Mutating a minibinder against a Bacillaceae restriction endonuclease

The target was a restriction endonuclease from Bacillaceae.

Target sequence: MRVEEAQNRRLERSKIKEDFNHLFSMTNPHKRGKALENVLNNLFKNYGVLIRESFALNGTDGEGIIEQIDGVIELDNRIFLVEMKWWDKPVGVGEVSHHLVRIFNRGHACGIFISTSPFTQPAVTVCKESLSKALIVLVNLEEIYKVLDQEGDLNEYLKRKIQAAIINKEPLHFPV

Starting binder: SDIDDLSPAQLGRRIRRLERRRYGDDDDDDDEDEEEDDAEDEVLLNRGQKNGEFMREFLRYLKEYLRELQ

The two are predicted to dock like this:
């Protein structure tokens, strides 16, 4: 990578960090949720892994399914459907199962679930029990922020979480 | 019990509502998100149930979880 391009990426990343910090001062949950999607997808774009931003998938028969996907990234030749949730409540089985079903309905998709709140132990367990059929990685937003704040390698961070899910059956792993 | 008679969408909704009660406040702020989840589940879960052996096993797992949660 040329020096000028690397400097531009660092400057862009600094602006994304400012946008990330702004999220914590927002009070409207719907506006904050949309802003979170934009911040995270811009970060994924900066790190070169973004395939698609937030979209809704309508059925091809005109009046079919509406499916909401917050982002799509590619890492190590795998496609990950990304769910992004800014919540005060713990993320339970109901929420992770909802994302798991999106993955199950696609032959070769993987998943990432990013949350501001903790995952309940039953939520982690259902994701672990599903790993033989669907690769899913659970992420606390705080972890991404720490990587960004420490000027770390987001791609390496995500790779370590993916390896833990595959090798150790740990869908919620904290690379330290 | 009624759990075996629930549609997959009803199952997902029941689990989400009981978990919100158990692990958080019963605040109404999440109702809009719940309606979107129900609509998506109605299609994806019900479609999967009819044609997928794994999906049927997954739904069985969720029914057992709901029994423990109640």
């Amino acid at each position: 990578m040329r020096v000028e391009e690397a400097q531009n990426r660092r400057l862009e990343r600094s602006k994304i960090k400012e946008d990330f910090n702004h999220l914590f001062s927002m009070t409207n949950p719907h506006k904050r949720g949309k802003a979170l999607e934009n911040v995270l997808n811009n970060l994924f774009k900066n790190y070169g892994v973004l395939i698609r931003e937030s979209f809704a998938l309508n059925g091809t028969d005109g009046e079919g399914i509406i499916e909401q996907i917050d982002g799509v990234i590619e890492l190590d030749n795998r496609i990950f459907l990304v769910e992004m949730k800014w919540w005060d409540k713990p993320v339970g089985v109901g929420e992770v199962s909802h994302h798991l079903v999106r993955i199950f309905n696609r032959g070769h998709a993987c998943g990432i679930f990013i949350s501001t709140s903790p995952f309940t132990q039953p939520a982690v367990t259902v994701c672990k029990e599903s790993l033989s059929k669907a690769l899913i990685v659970l992420v606390n937003l705080e972890e991404i922020y720490k990587v960004l704040d420490q000027e770390g390698d987001l791609n390496e961070y995500l790779k370590r979480k993916i390896q833990a899910a595959i090798i150790n059956k740990e869908p919620l792993h904290f690379p330290v | 019990s009624d759990i075996d008679d629930l549609s997959p969408a009803q199952l997902g909704r029941r689990i989400r509502r009981l978990e919100r009660r158990r692990y958080g406040d019963d605040d109404d702020d999440d109702d809009e998100d719940e309606e979107e989840d129900d609509a998506e589940d109605e299609v994806l879960l019900n479609r999967g149930q009819k044609n997928g052996e794994f999906m049927r096993e997954f739904l069985r797992y969720l029914k057992e979880y709901l029994r423990e949660l109640q």

All structures and outcomes described here are computed predictions that no experiment has checked.

The first step made R16Y/E19Y/D25Y/Y65W, and the variant's predicted grip on the target was far looser than that of the starting binder, the current lead. Binder E19 had hydrogen-bonded to the backbone of target V93 and G94, while binder R16 lay against G94 and Y65 against V93 and P122. No reliable pose emerged, so crowding by the large rings and loss of the backbone bonds remained only possible explanations.

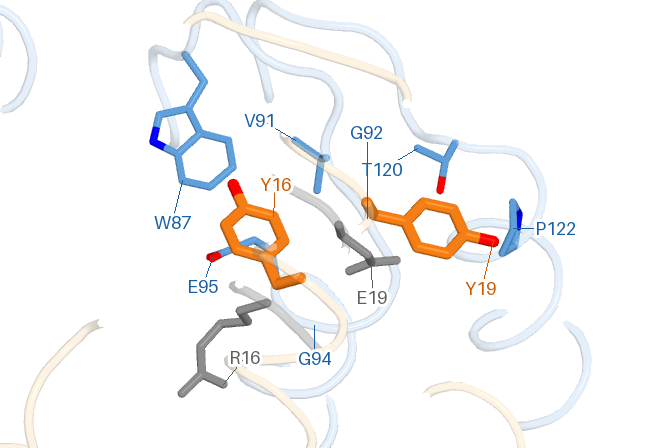
E19Y and R16Y overlaid on the earlier pose near target G92, G94 and E95, with old side chains gray, new ones orange and target residues blue. Here and below, any dashes link polar atoms that lie close in one sampled model; some don't hold up in repeat predictions, and the text doesn't count them.

According to the prediction, R20M/Y23F/D30T/L44R made the binder worse at holding the target. Binder M20 gave up arginine's salt bridge to target E95 and leaned on W87 and K89, although binder R16 took over the bridge. F23 kept the tyrosine's contacts, and T30 stayed clear. Binder R44 paired with target E67 but left V101, suggesting that the new charge pair was a poor trade for hydrophobic packing.

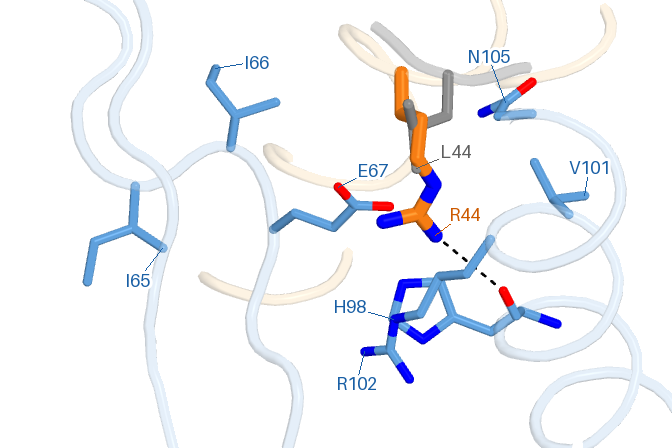
L44R beside target E67, V101 and N105.

Next to the current lead, the E32Q variant was predicted to bind about equally well. Binder E32, in the second helix, had no lasting contact, and glutamine only grazed target H30. Charge seemed to matter little this far out, and the mutation was not kept.

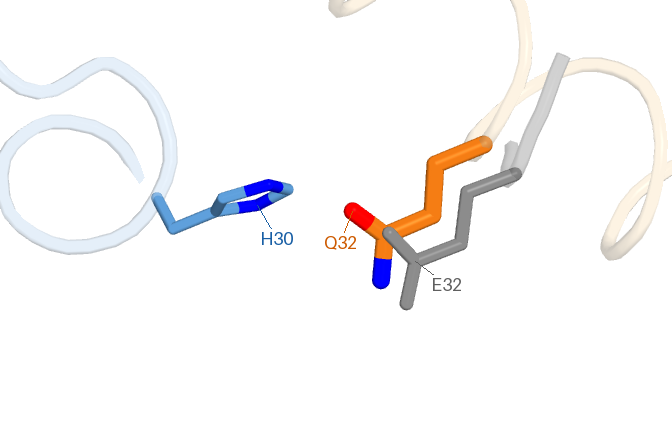
E32Q near target H30.

Modelled binding by Y23L/E32R/F54Q/F58Q trailed that of the current lead. Binder L23 still met target P90 and T120, and R32 merely brushed H30. In the third helix, binder Q54 and Q58 gained hydrogen bonds to the target's K133 backbone and to S97, respectively, but position 58 lost touch with L100. Polar amides were probably poor substitutes for rings around target F104, though the binder also lost R20's salt bridge to E95.

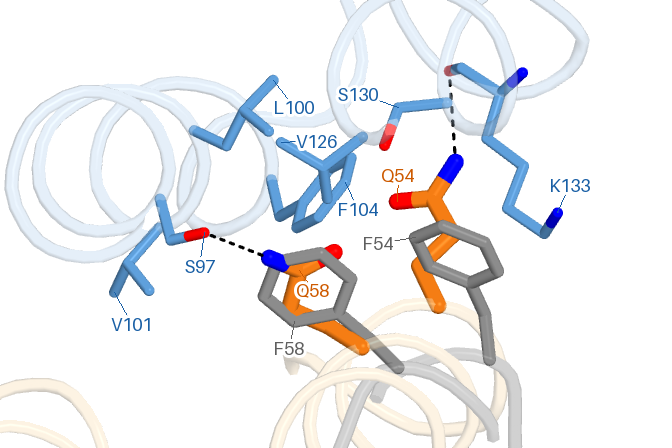
F58Q and F54Q among target S97, L100, F104 and K133.

The modelled interface after V43P was plausibly more stable, and this variant became the current lead. Binder V43 had made no sustained contact, and proline only skimmed target I66 and H98. The pose shifted, bringing binder R16 against target E95 and L44 against H98, while binder E40 lost its salt bridge to R102 and D41 its hydrogen bond to H98. Proline restricts the backbone and may have reseated the second helix, but the contacts alone did not explain the gain.

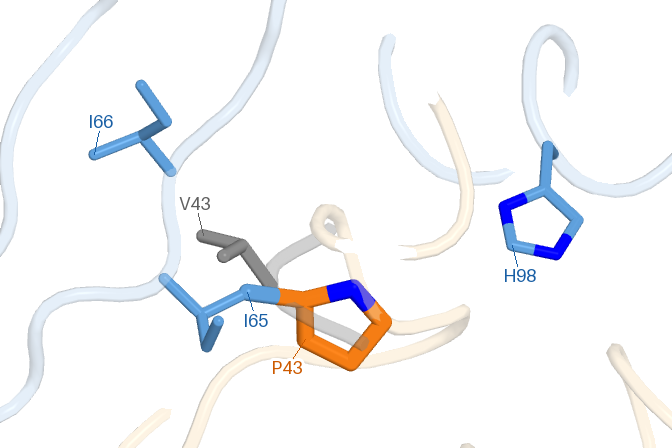
V43P near target I65, I66 and H98, with the old binder overlaid on the new pose.

The G12L variant's predicted grip was about as tight as before. Leucine gave the first helix real packing against target H98, which glycine had hardly reached. As the pose moved, binder D41 regained its hydrogen bond to H98, but binder L44 left H98 for E67 and F58 slipped off V126. Gains and losses apparently cancelled, and the current lead stayed.

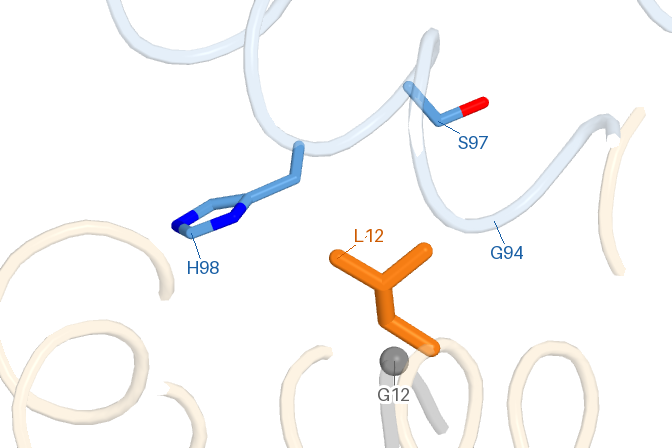
G12L beside target G94, S97 and H98.

G12L/D37Q/D41L/Y61M made the binder better at holding the target, according to the prediction, and all four mutations were carried forward. Binder D37 and D41 had lacked stable contacts in the current lead. In a shifted pose, Q37 hydrogen-bonded to target E95 and rested on H98, and L41 covered H98 and V101. Binder M61 added target E129 to the tyrosine's contact with V126, while L12 only grazed S97. Removing acids near target E95 and covering V101 made chemical sense, but no mutation could be credited alone.

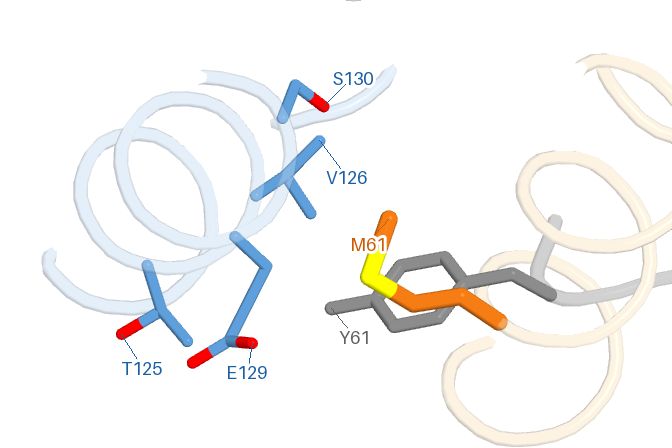
Y61M beside target V126 and E129.

Compared with the current lead, I15L/E19D/R20K/Y23W was predicted to bind worse. Binder L15 still sat on target V93, and K20 lost arginine's unfavorable proximity to K89 without finding a partner. The shorter D19 kept the backbone hydrogen bonds but no longer packed against V93, and W23 held target P90 but not T120. Even these conservative changes seemed to loosen the first helix's fit.

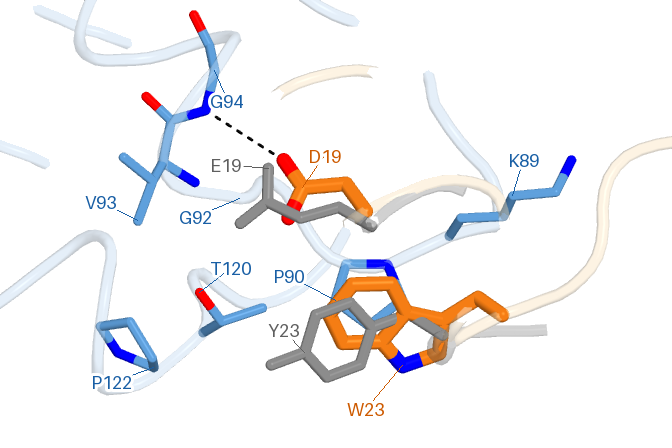
E19D and Y23W near target P90, V93, G94 and T120.

Predicted binding by E19Y/R47A/E53A/Y65H fell far short of the current lead's. Binder Y19 spread onto target T120 and P122 but forfeited the hydrogen bonds to V93 and G94. Binder A47 lost arginine's salt bridge to target E63, A53 stayed out of contact, and H65 put a more polar ring against V93 and P122. A carboxylate suits exposed backbone amides, so its loss at position 19 was a likely contributor.

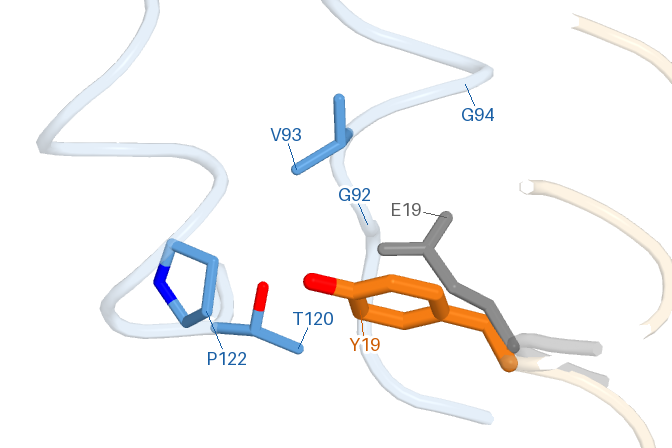
E19Y beside target G92, V93, G94, T120 and P122.

With N46K/R47A/E53D/F54I, the computed interface was plausibly more stable, and the variant became the current lead. Binder positions 46 and 53 had no steady contacts before or after. I54 packed against target F104 and K133 as phenylalanine had, so an aromatic ring was apparently unnecessary there. A47 again gave up the bridge to target E63, suggesting that it was dispensable. The contacts offered no clear reason for the improvement.

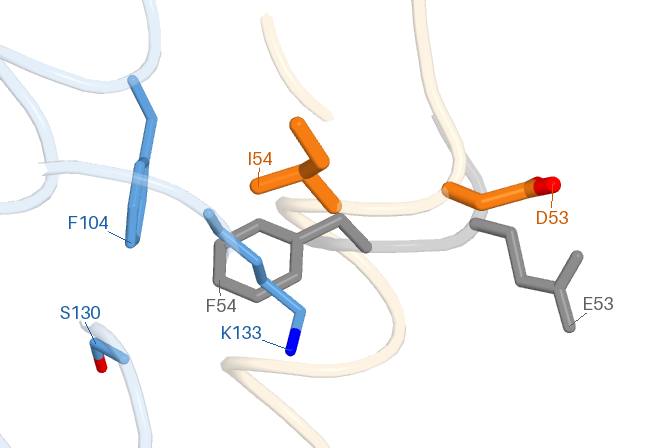
F54I and E53D near target F104, S130 and K133.

The modelled grip of L41I/L44K/M61Y/Y65H was far looser than before. Binder I41 and H65 kept their predecessors' partners, while Y61 moved from target E129 to V93, T125 and V126 and hydrogen-bonded to the P122 backbone. Binder K44 formed a salt bridge with target E67 but lost leucine's backbone hydrogen bond to N105, and binder F58 came off L100. A positive charge beside target V101 and R102 may have been costly, as may histidine in place of tyrosine.

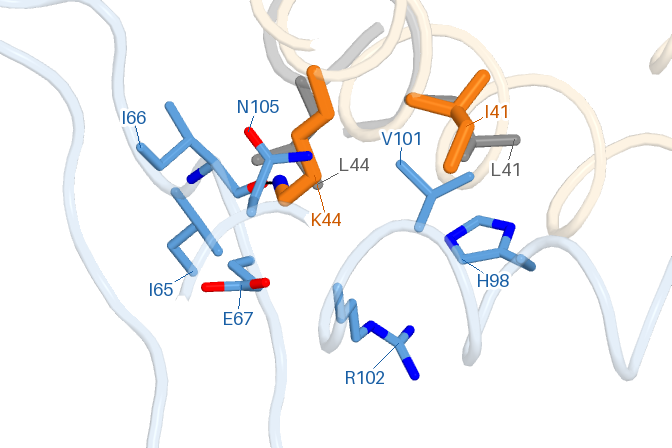
L44K and L41I among target E67, H98, V101, R102 and N105.

The prediction had I15M/Q37F/L41V/F58D making the binder far worse at holding the target. Binder M15 stayed on target V93, but F37 lost the hydrogen bond to E95 and the shorter V41 no longer reached V101. Binder D58 paired with target K133 while abandoning S97, L100 and V126. As with glutamine earlier, a polar side chain at 58 probably left this largely hydrophobic patch poorly covered.

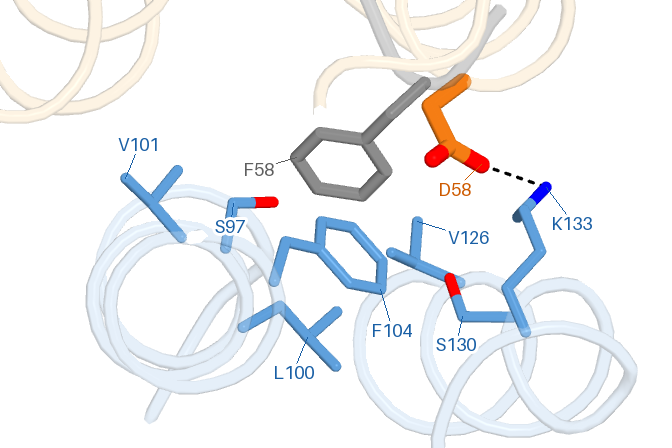
F58D among target L100, F104, V126 and K133.

Next to the current lead, E40T/G48A/L62K/Y65G was expected to bind far worse, and it had no dependable pose. Binder E40 had hydrogen-bonded to target H98 and formed a salt bridge with R102, a reach threonine probably lacked. G48 had only brushed target N105. Lysine at 62 would bring charge near target V93, and glycine at 65 would remove the ring covering V93 and P122. Any of these could have contributed.

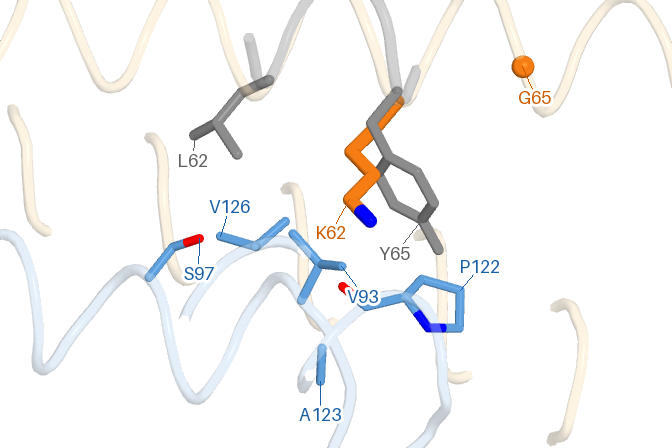
L62K and Y65G overlaid on the earlier pose near target V93, S97 and P122.

Computed binding by E40P/L45R/E57W/L62W lagged far behind the current lead's, again without a trustworthy pose. Proline could not supply binder E40's polar bonds and may have distorted the helix. Arginine replaced a leucine that had rested on target V101. The tryptophans added bulk where binder E57 had lain against target K133 and L62 had grazed V93 and S97. The causes could not be separated.

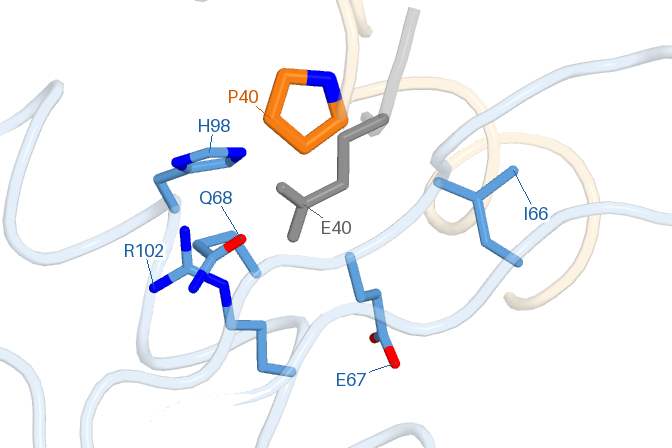
E40P near target E67, H98 and R102.

The predicted interface after L12I/R16Q/R20V/Y65F was plausibly much less stable. Binder I12 reached target G94, and V20 barely met K89. Binder Q16 stayed on G94 and gained a hydrogen bond to target E95, while Q37 lost its own. With both arginines gone, binder E19 sat close to the like-charged E95, which may have hurt. F65 kept the tyrosine's packing, so the role of the missing hydroxyl was unclear.

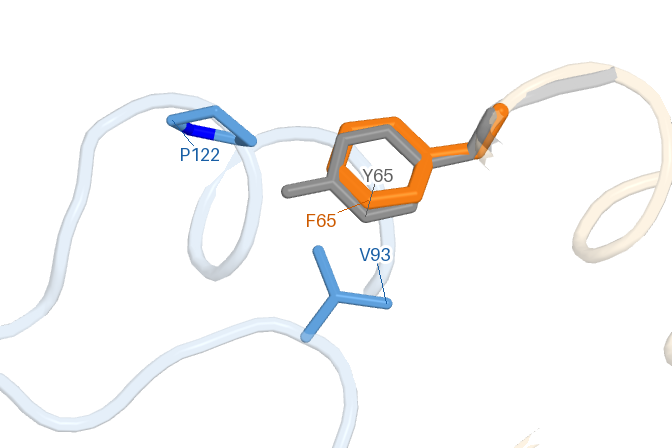
Y65F beside target V93 and P122.

The best design was therefore the one from the tenth step, carrying G12L/D37Q/D41L/V43P/N46K/R47A/E53D/F54I/Y61M. It had a confidently modelled interface and was predicted to bind far better than the start.

Final binder: SDIDDLSPAQLLRRIRRLERRRYGDDDDDDDEDEEEQDAELEPLLKAGQKNGDIMREFLRMLKEYLRELQ

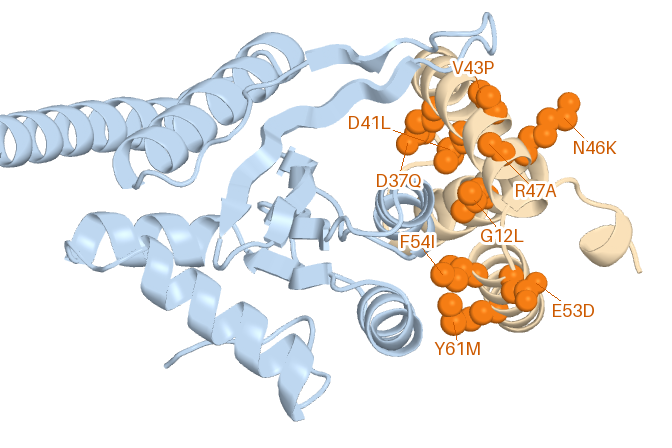
The whole final complex, with the target pale blue, the binder pale orange and side chains that differ from the start as orange spheres.

The predictions favored a binder that covered the target's hydrophobic surface from V93 to F104 and placed polar groups precisely alongside it. In the first helix, that meant glutamate at 19 for the backbone of target V93 and G94, flanked by binder I15, R16 and Y23. In the second, it meant glutamate at 40 for target H98 and R102, neutral glutamine at 37 for E95, and leucines at 41, 44 and 45 around V101. Proline at 43 was the only mutation predicted to help on its own. In the third, it meant hydrophobic residues at 54 and 55 against target F104, phenylalanine at 58 over L100, methionine at 61 by E129, and tyrosine at 65 on V93 and P122.

The predictions disfavored variants with positive charge at binder position 44, polar residues at 58, or replacements for E19, E40 or Y65, although all of these were tried only alongside other mutations. New salt bridges and hydrogen bonds generally did not rescue designs that gave up hydrophobic packing.